# Nanobody replacements against a Desulfovibrionaceae acylphosphatase

The target is acylphosphatase from Desulfovibrionaceae: MTKSFHCVVTGKVKGGNFQSWVMDTATNMGLTGWVRYLSDDKAEILLQGEMAQAMRFKRKMRDEAPLPEVQDIEHEIIEHDKSYDGFEMRG

The starting nanobody, numbered sequentially rather than by an antibody scheme, is: QLQLVESGGGLVQPGGSLRLSCEASGSISPPHLMAWYRQAPGKQRELVAWITLRGITGYADSVKGRFTISRDNAKNTVYLQMNSLRPEDTAIYYCAAQESPYSIEFDHWGKGTPVTVSS

Predicted complex (target, then binder):
């Protein structure tokens, strides 16, 4: 069982370089996982790595992400069987 | 307003055990995430253990196998059982909480309970 930091970002998530920014930022912080769009106003991010780094990533996303508007960032810690060795943009 | 009160710290010999408690009050819902941090003199505060509402737990590598975090929902209390204590575990231990899944940081902190492990 692997622990993951599951985030849902609500706001204007399309129309910028958001997924690229997420991938670059997570990778630079030693986090693996993926990002995808759920809709024009929601994105889903799954992070694996150190808890302290996942929390720092959430702060960095609030403060620096290239989004026109961020309304909310929701997170939950989950356990599952999947382990990721890199970070992937899933569109 | 959510308030956190720690207890159970003290002086103990190496190899001994202590059980810390953190009672949460002033909220109608249990906190989303509870954690124990510690801070030794001259060092930065570090995450020791954490527990979610669903009972998912995690530990710093330095304490894995020796410390156990648990919760009692009826008492709204989180515990840290510390076994096989070492002088390096000497610190002030802080209880911390994220009240909601939208919290960016641990936004509620107790005042801390000191733990001293004599060498």
């Amino acid at each position: 069982m692997t622990k993951s930091f599951h985030c849902v970002v609500t706001g204007k998530v399309k129309g910028g370089n958001f997924q690229s920014w997420v991938m670059d930022t997570a990778t630079n912080m030693g986090l693996t996982g993926w990002v995808r769009y759920l809709s024009d106003d929601k994105a889903e991010i799954l992070l694996q790595g150190e808890m302290a780094q996942a929390m720092r990533f959430k702060r960095k996303m609030r403060d620096e992400a290239p989004l026109p508007e961020v309304q909310d960032i929701e997170h939950e810690i989950i356990e599952h069987d999947k382990s990721y060795d890199g970070f992937e943009m899933r569109g | 307003q959510l308030q956190l009160v720690e207890s159970g710290g003290g002086l103990v010999q190496p190899g001994g055990s202590l059980r810390l408690s953190c009672e949460a009050s002033g909220s109608i819902s249990p906190p989303h995430l509870m954690a124990w941090y510690r801070q030794a003199p001259g060092k930065q505060r570090e995450l020791v253990a954490w527990i979610t509402l669903r009972g998912i737990t995690g530990y710093a590598d330095s304490v894995k196998g020796r410390f156990t975090i648990s919760r009692d929902n009826a008492k709204n209390t989180v515990y840290l059982q510390m076994n096989s204590l070492r002088p390096e575990d000497t610190a002030i231990y802080y209880c911390a909480a994220q009240e909601s899944p939208y919290s960016i940081e641990f936004d509620h902190w107790g005042k801390g309970t000191p733990v001293t492990v004599s060498s």

Every structure, gain, loss and neutral effect described here is a computational estimate, not a measurement.

## W50S

In the starting design, the first template, CDR2 residue W50 rests against the target's K3, M51 and I77. How does W50S affect the predicted favourability of binding?

It goes down sharply, and the variant cannot be placed reliably on the target. Serine is probably too small and polar to cover the hydrophobic M51 and I77.

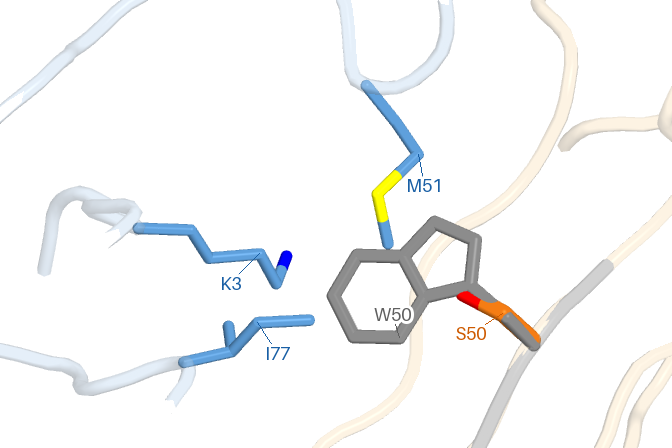
W50S laid onto the template's pose, with the old side chain gray, the new one orange and target K3, M51 and I77 blue. Only one of the repeated predictions is pictured each time, with dashes for its possible hydrogen bonds; the discussion ignores those that don't recur across predictions.

## I56T

I56 in CDR2 touches target K3, I77, I78 and E79. Suppose someone swaps in threonine: is that an upgrade?

No, a predicted downgrade. T56 reaches only K3, while binder L47 leaves target M51 and binder R54 loses its salt bridge to target E76. Threonine seems too short and polar to lie along this strand.

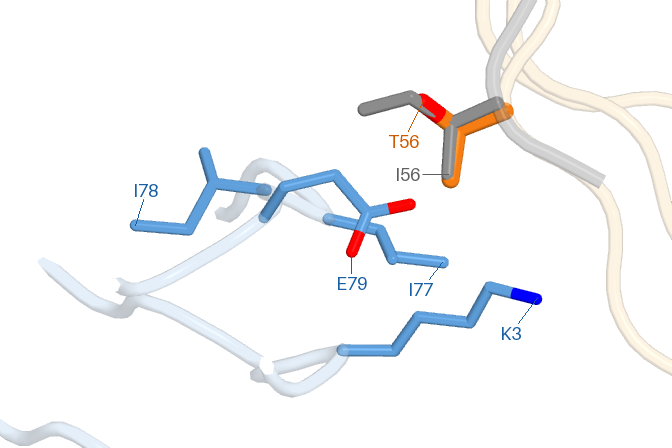
I56T beside target K3, I77, I78 and E79.

## I104K

I104 in CDR3 leans on the target's helical K58, R59 and R62. Does I104K give better affinity than the template has?

No, far poorer predicted affinity, with no dependable bound arrangement. These basic neighbours probably repel the added positive charge.

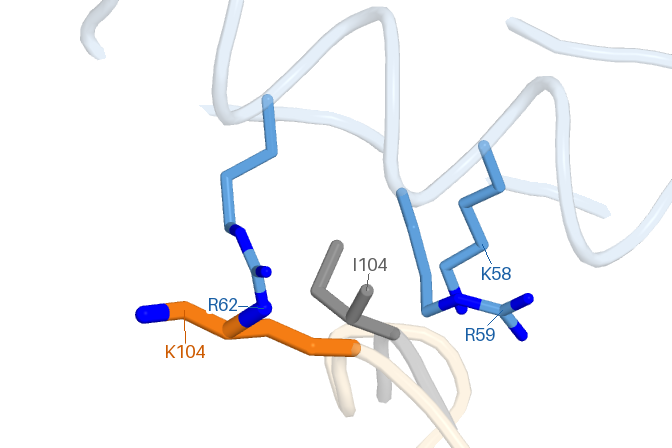
I104K beside target K58, R59 and R62.

## I56R and I104Y

Binder I56 meets target K3 and I77 through E79, while binder I104 meets the basic helix. Are I56R and I104Y together a help, a hindrance or neither?

A major hindrance, by prediction, and no convincing complex emerges. Arginine may be repelled by target K3, or tyrosine may fit the helix badly, but their effects cannot be separated.

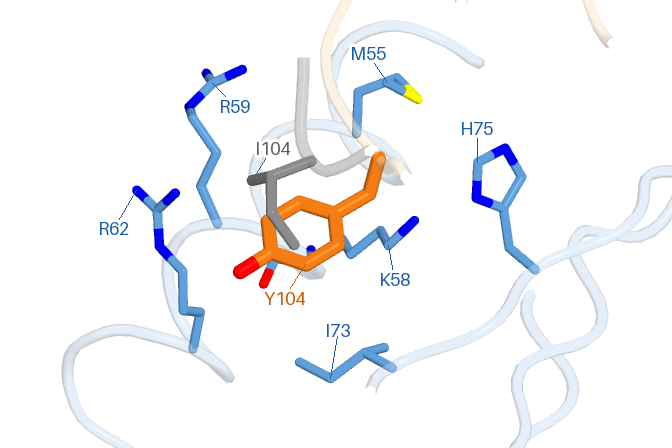
I104Y laid onto the template's pose, near target K58, R59, R62 and I73.

## W50S, I56L and Y102F

Binder W50 and I56 both contact target K3 and I77, and Y102 in CDR3 lies against target D72 and E74. Is the binder improved by W50S, I56L and Y102F?

It appears not; predicted binding worsens greatly, and the binder's placement is uncertain. W50S does this alone, so little can be learned about its companions.

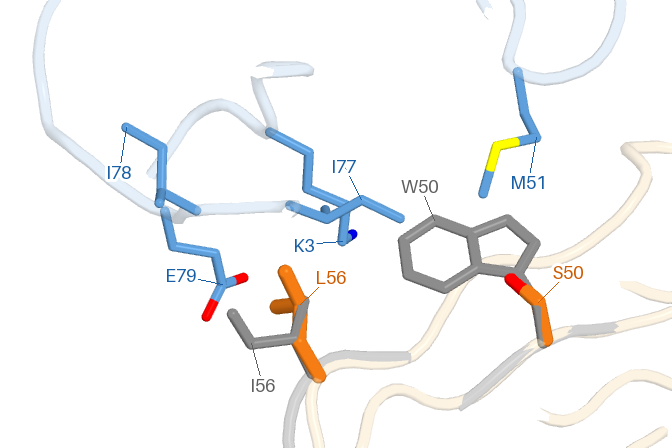
I56L and W50S laid onto the template's pose, near target K3, M51 and I77 through E79.

## E105D

E105 in CDR3 touches target R59 without forming a salt bridge. Might the E105D variant be expected to bind more poorly?

No; it is expected to bind better, and it becomes the template. D105 forms a salt bridge with R59, although binder L47 loses contact with target M51. The shorter side chain apparently positions the same negative charge better.

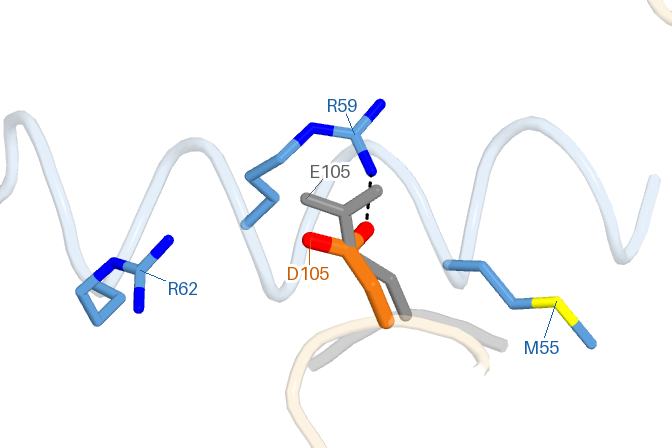
E105D beside target M55, R59 and R62.

## W50F

Binder W50 spans target K3, M51 and I77. How does W50F affect the thermodynamic favourability of binding?

The computed favourability falls steeply. F50 keeps M51 and I77 but loses K3, and added contacts from binder L47 and D105 do not compensate. Aromatic character alone seems insufficient without the reach of tryptophan's larger ring system.

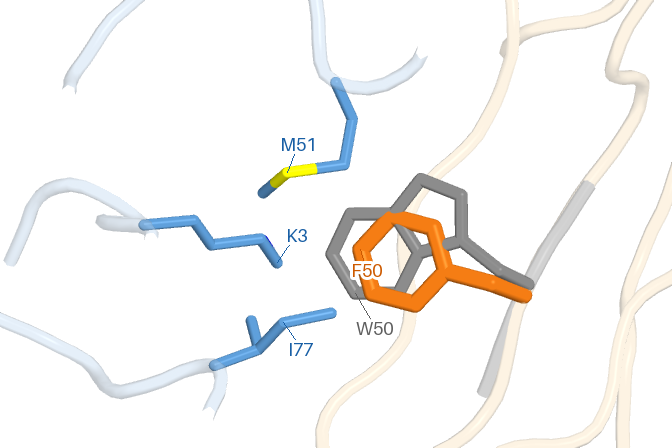
W50F beside target K3, M51 and I77.

## Y102N

Binder Y102 lies over the target's acidic D72 and E74. Would swapping in asparagine be an upgrade?

No, the prediction is more of a wash, and the template keeps tyrosine. N102 only grazes target K58, D72, I73 and E74, which suggests that the ring's packing contributes little.

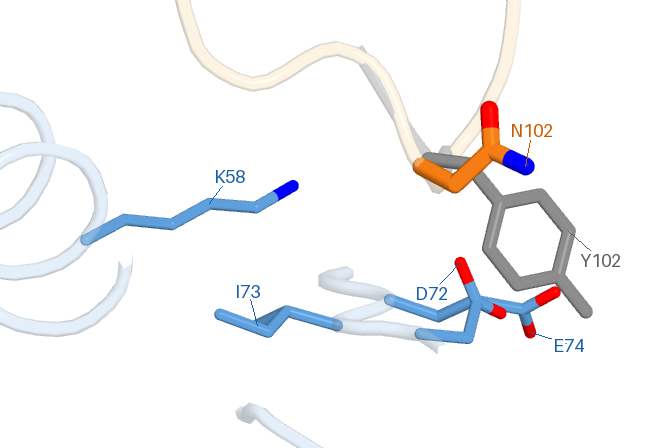
Y102N beside target K58, D72, I73 and E74.

## Y102K and I104F

Binder Y102 contacts target D72 and E74, and binder I104 contacts target K58, R59 and R62. Do Y102K and I104F give better affinity than the template has?

Yes, better predicted affinity, and both are carried forward. K102 keeps the old contacts and forms a salt bridge with D72. F104 holds the helix, reaches target I73 and adds a backbone hydrogen bond to R59. Binder F106 shifts from target M55 to M51. Charge pairing and fuller packing may both help, though neither replacement is tested alone.

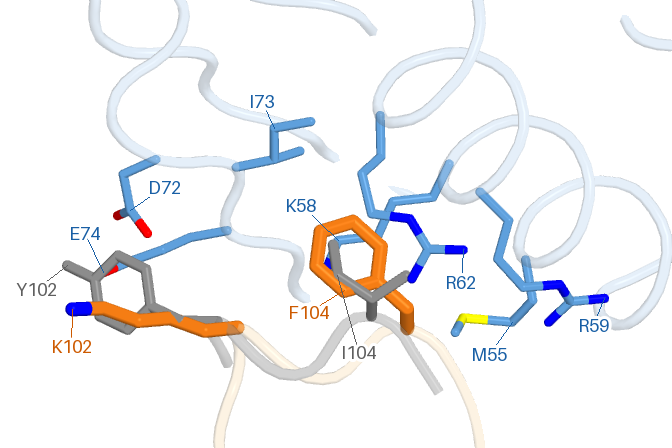
I104F and Y102K near target K58, R59, R62 and D72 through E74.

## I56L and P101Y

Binder I56 touches target K3 and I77 through E79. P101 in CDR3 touches target E74 and hydrogen-bonds through its backbone to target K58 and H75. What is the verdict on I56L with P101Y: help, hindrance or neither?

A large predicted hindrance. L56 loses K3. Y101 keeps the backbone bonds but sits against target H75 and E76, and binder H32 loses its hydrogen bond to the H75 backbone. Altered branching at 56 or bulk at 101 could be responsible.

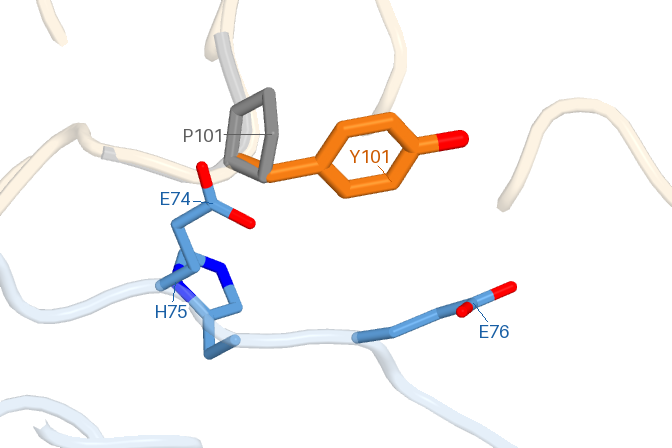
P101Y beside target E74, H75 and E76.

## T52L and I56N

In CDR2, T52 and I56 share target I77, and I56 also reaches K3, I78 and E79. Do T52L and I56N improve the binder?

It appears not; modelled binding is much worse, with no trustworthy docked position. Asparagine may repeat the difficulty of polar threonine at 56, and leucine may crowd I77.

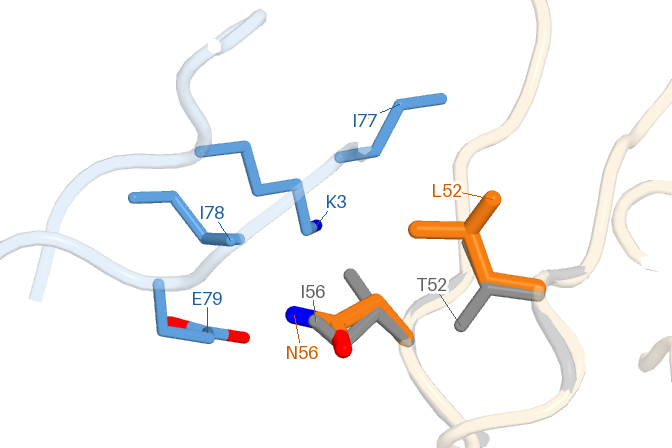
I56N and T52L laid onto the template's pose, near target K3 and I77 through E79.

## W50M

Binder W50 still covers target K3, M51 and I77. Might the W50M variant be expected to bind more poorly?

Yes, far poorer binding is expected. M50 retains M51 and I77 but misses K3, and binder F106 comes away from M51. As with phenylalanine, a smaller hydrophobic group seems unable to stand in for the broad indole.

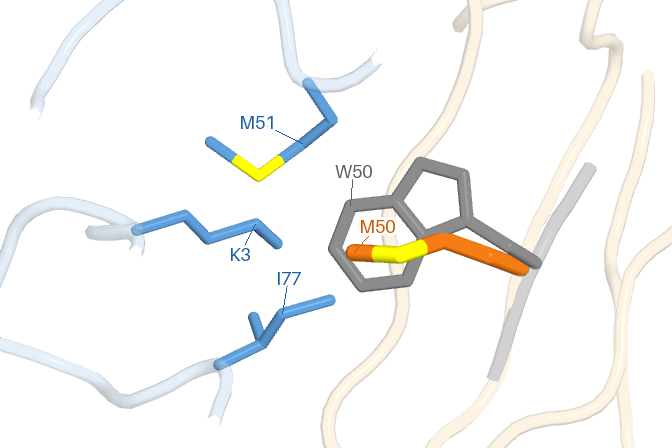
W50M beside target K3, M51 and I77.

## L33N and F106H

L33 in CDR1 touches target I77, and F106 in CDR3 touches target M51. What do L33N and F106H do to the predicted favourability of binding?

It drops greatly, and no reliable complex is obtained. Both replacements bring polar groups to a hydrophobic patch, where shedding water is probably costly.

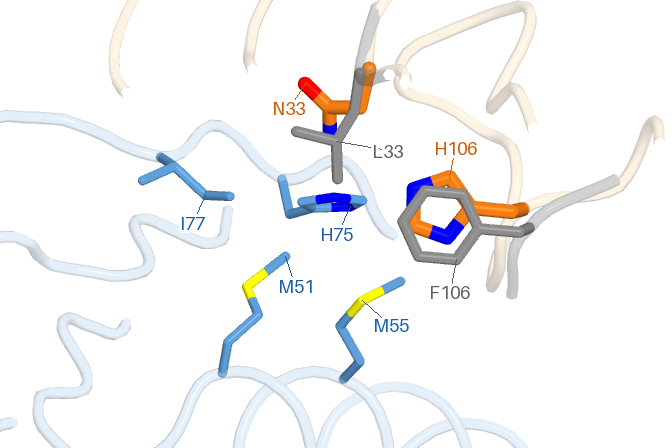
L33N and F106H near target M51, M55, H75 and I77.

## S103N

S103 in CDR3 hydrogen-bonds through its backbone to target K58. Suppose asparagine takes its place: is that an upgrade?

No, a computed downgrade. N103 keeps the bond, and binder D105 even gains packing against target R59, so the contacts do not explain the loss.

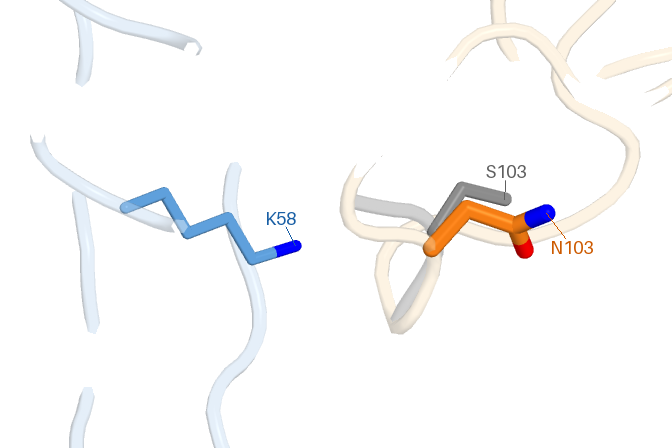
S103N beside target K58.

## L33F, P101L and F104Y

Binder L33 meets target I77, P101 meets target K58, E74 and H75, and F104 meets the basic helix and I73. Do L33F, P101L and F104Y give better affinity than the template has?

No, much poorer predicted affinity. F33 adds target M51 and Y104 keeps its contacts, but L101 retains only its backbone bonds. Binder H32 loses its hydrogen bond, binder F106 loses M51, and binder D61 approaches the like-charged target E50. Crowding or a poorly accommodated tyrosine hydroxyl may be involved.

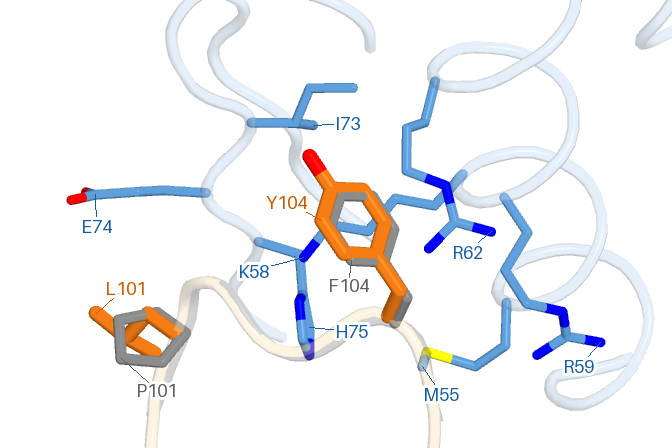
F104Y and P101L near target K58, R59, R62 and I73 through H75.

## I56V and F104L

Binder I56 touches target K3 and I77 through E79, while binder F104 spans the basic helix and target I73. Are I56V and F104L a help, a hindrance or neither?

A severe hindrance in the model. V56 loses I77 and I78, L104 loses I73, and binder F106 leaves target M51. Both new residues are hydrophobic, so the likely problem is reduced size at either or both sites.

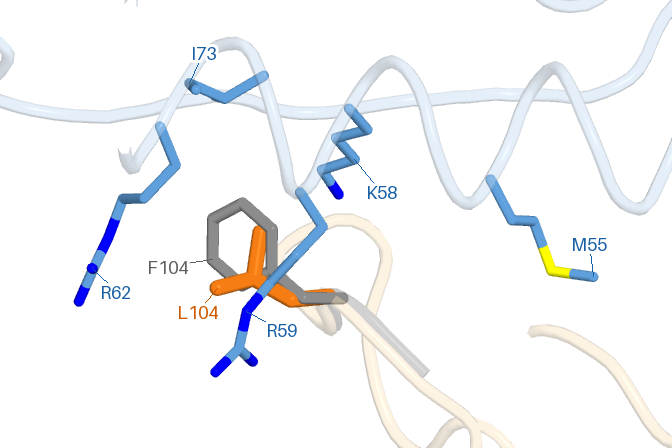
F104L beside target M55, K58, R59, R62 and I73.

## R54G, P101V and F106L

R54 in CDR2 forms a salt bridge with target E76, while binder P101 and F106 rest on target E74 and M51, respectively. Is the binder improved by R54G, P101V and F106L?

It appears not; predicted binding worsens. V101 adds packing against target H75 and E76, but G54 and L106 make no lasting contact. Binder H32 gains E76 but loses its hydrogen bond, and binder L33 leaves target I77. These losses plausibly outweigh any gain from valine.

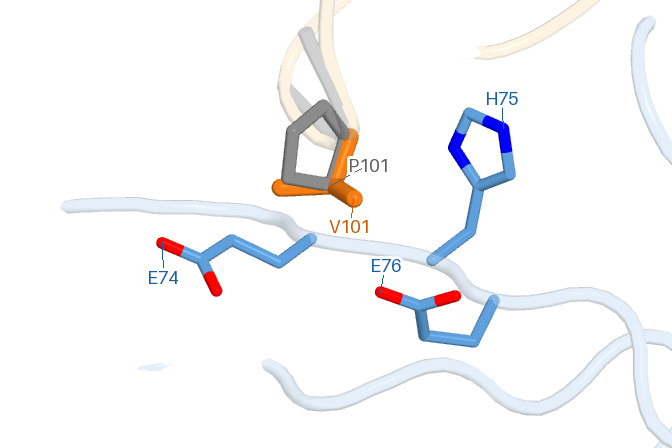
P101V beside target E74, H75 and E76.

## P101L and F106N

Binder P101 sits against target E74, and binder F106 against target M51. Might a variant with P101L and F106N bind more poorly?

Yes, poorer binding is expected. L101 covers target E74 through H75 to E76, but N106 finds no stable partner. Binder L33 moves from target I77 to M51, and binder H32 again loses its hydrogen bond. Removing the ring at 106 is one possible cause.

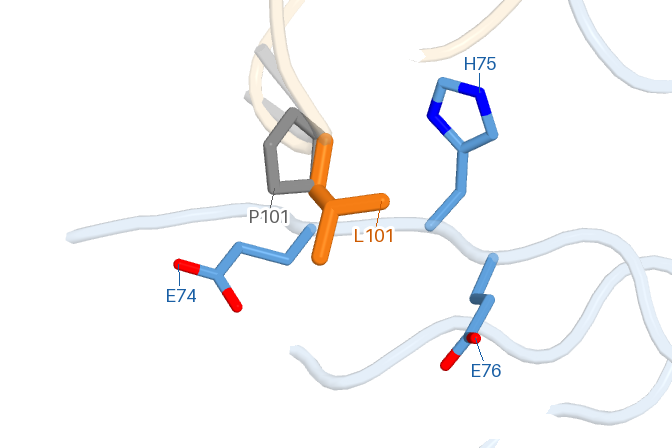
P101L beside target E74, H75 and E76.

## L33V, G58D and P101V

Binder L33 touches target I77, G58 in CDR2 only brushes target K3, and binder P101 rests on target E74. How do L33V, G58D and P101V affect the predicted favourability of binding?

It goes up, and all three are kept. V33 makes only faint contact, but D58 settles against K3, where opposite charges may help even without a salt bridge. V101 keeps its backbone bonds and covers target E74, H75 and E76. Binder H32 gains E76 while retaining its hydrogen bond, though binder K102 loses packing against target D72. No single replacement can be credited.

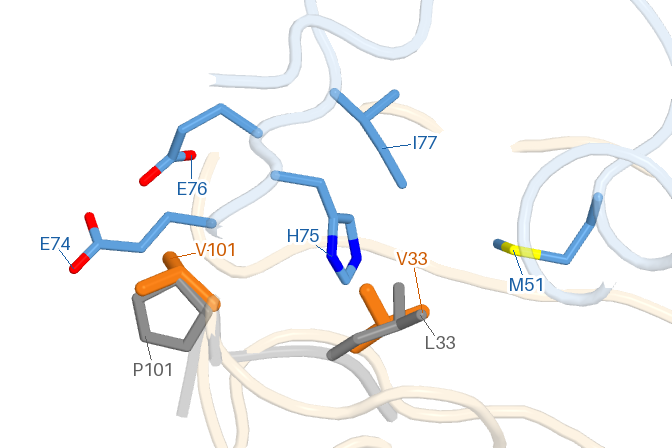
P101V and L33V near target M51 and E74 through I77.

## What the predictions favour

The best design combines L33V, G58D, P101V, Y102K, I104F and E105D. Its interface is confidently modelled, and it is predicted to bind far better than the start.

Its sequence is: QLQLVESGGGLVQPGGSLRLSCEASGSISPPHVMAWYRQAPGKQRELVAWITLRGITDYADSVKGRFTISRDNAKNTVYLQMNSLRPEDTAIYYCAAQESVKSFDFDHWGKGTPVTVSS

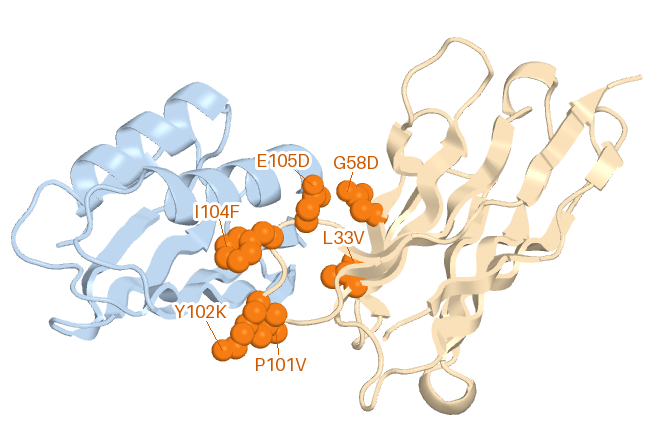
The final complex, with the target pale blue, the binder pale orange and side chains that differ from the start as orange spheres.

In CDR2, the predictions favour tryptophan at 50, spanning target K3, M51 and I77, and isoleucine at 56, lying along target I77 through E79. Every variant altering either fares worse, although only threonine is tested alone at 56.

In CDR3, they favour backbone hydrogen bonds from 101 to target K58 and H75 and from 103 to K58, with serine preferred to asparagine at 103. Aspartate at 105, paired with target R59, is the one gain isolated by a single replacement. Support comes only from combinations for valine at 101, phenylalanine at 104 and 106, lysine at 102 facing target D72 and E74, and CDR2 aspartate at 58 facing target K3.

The predictions argue against shrinking binder residue 50, putting a small polar residue at 56, or adding positive charge at 104 beside the basic helix. More tentatively, they disfavour combinations that remove the ring at 106 or break the hydrogen bond from binder H32 to the backbone of target H75.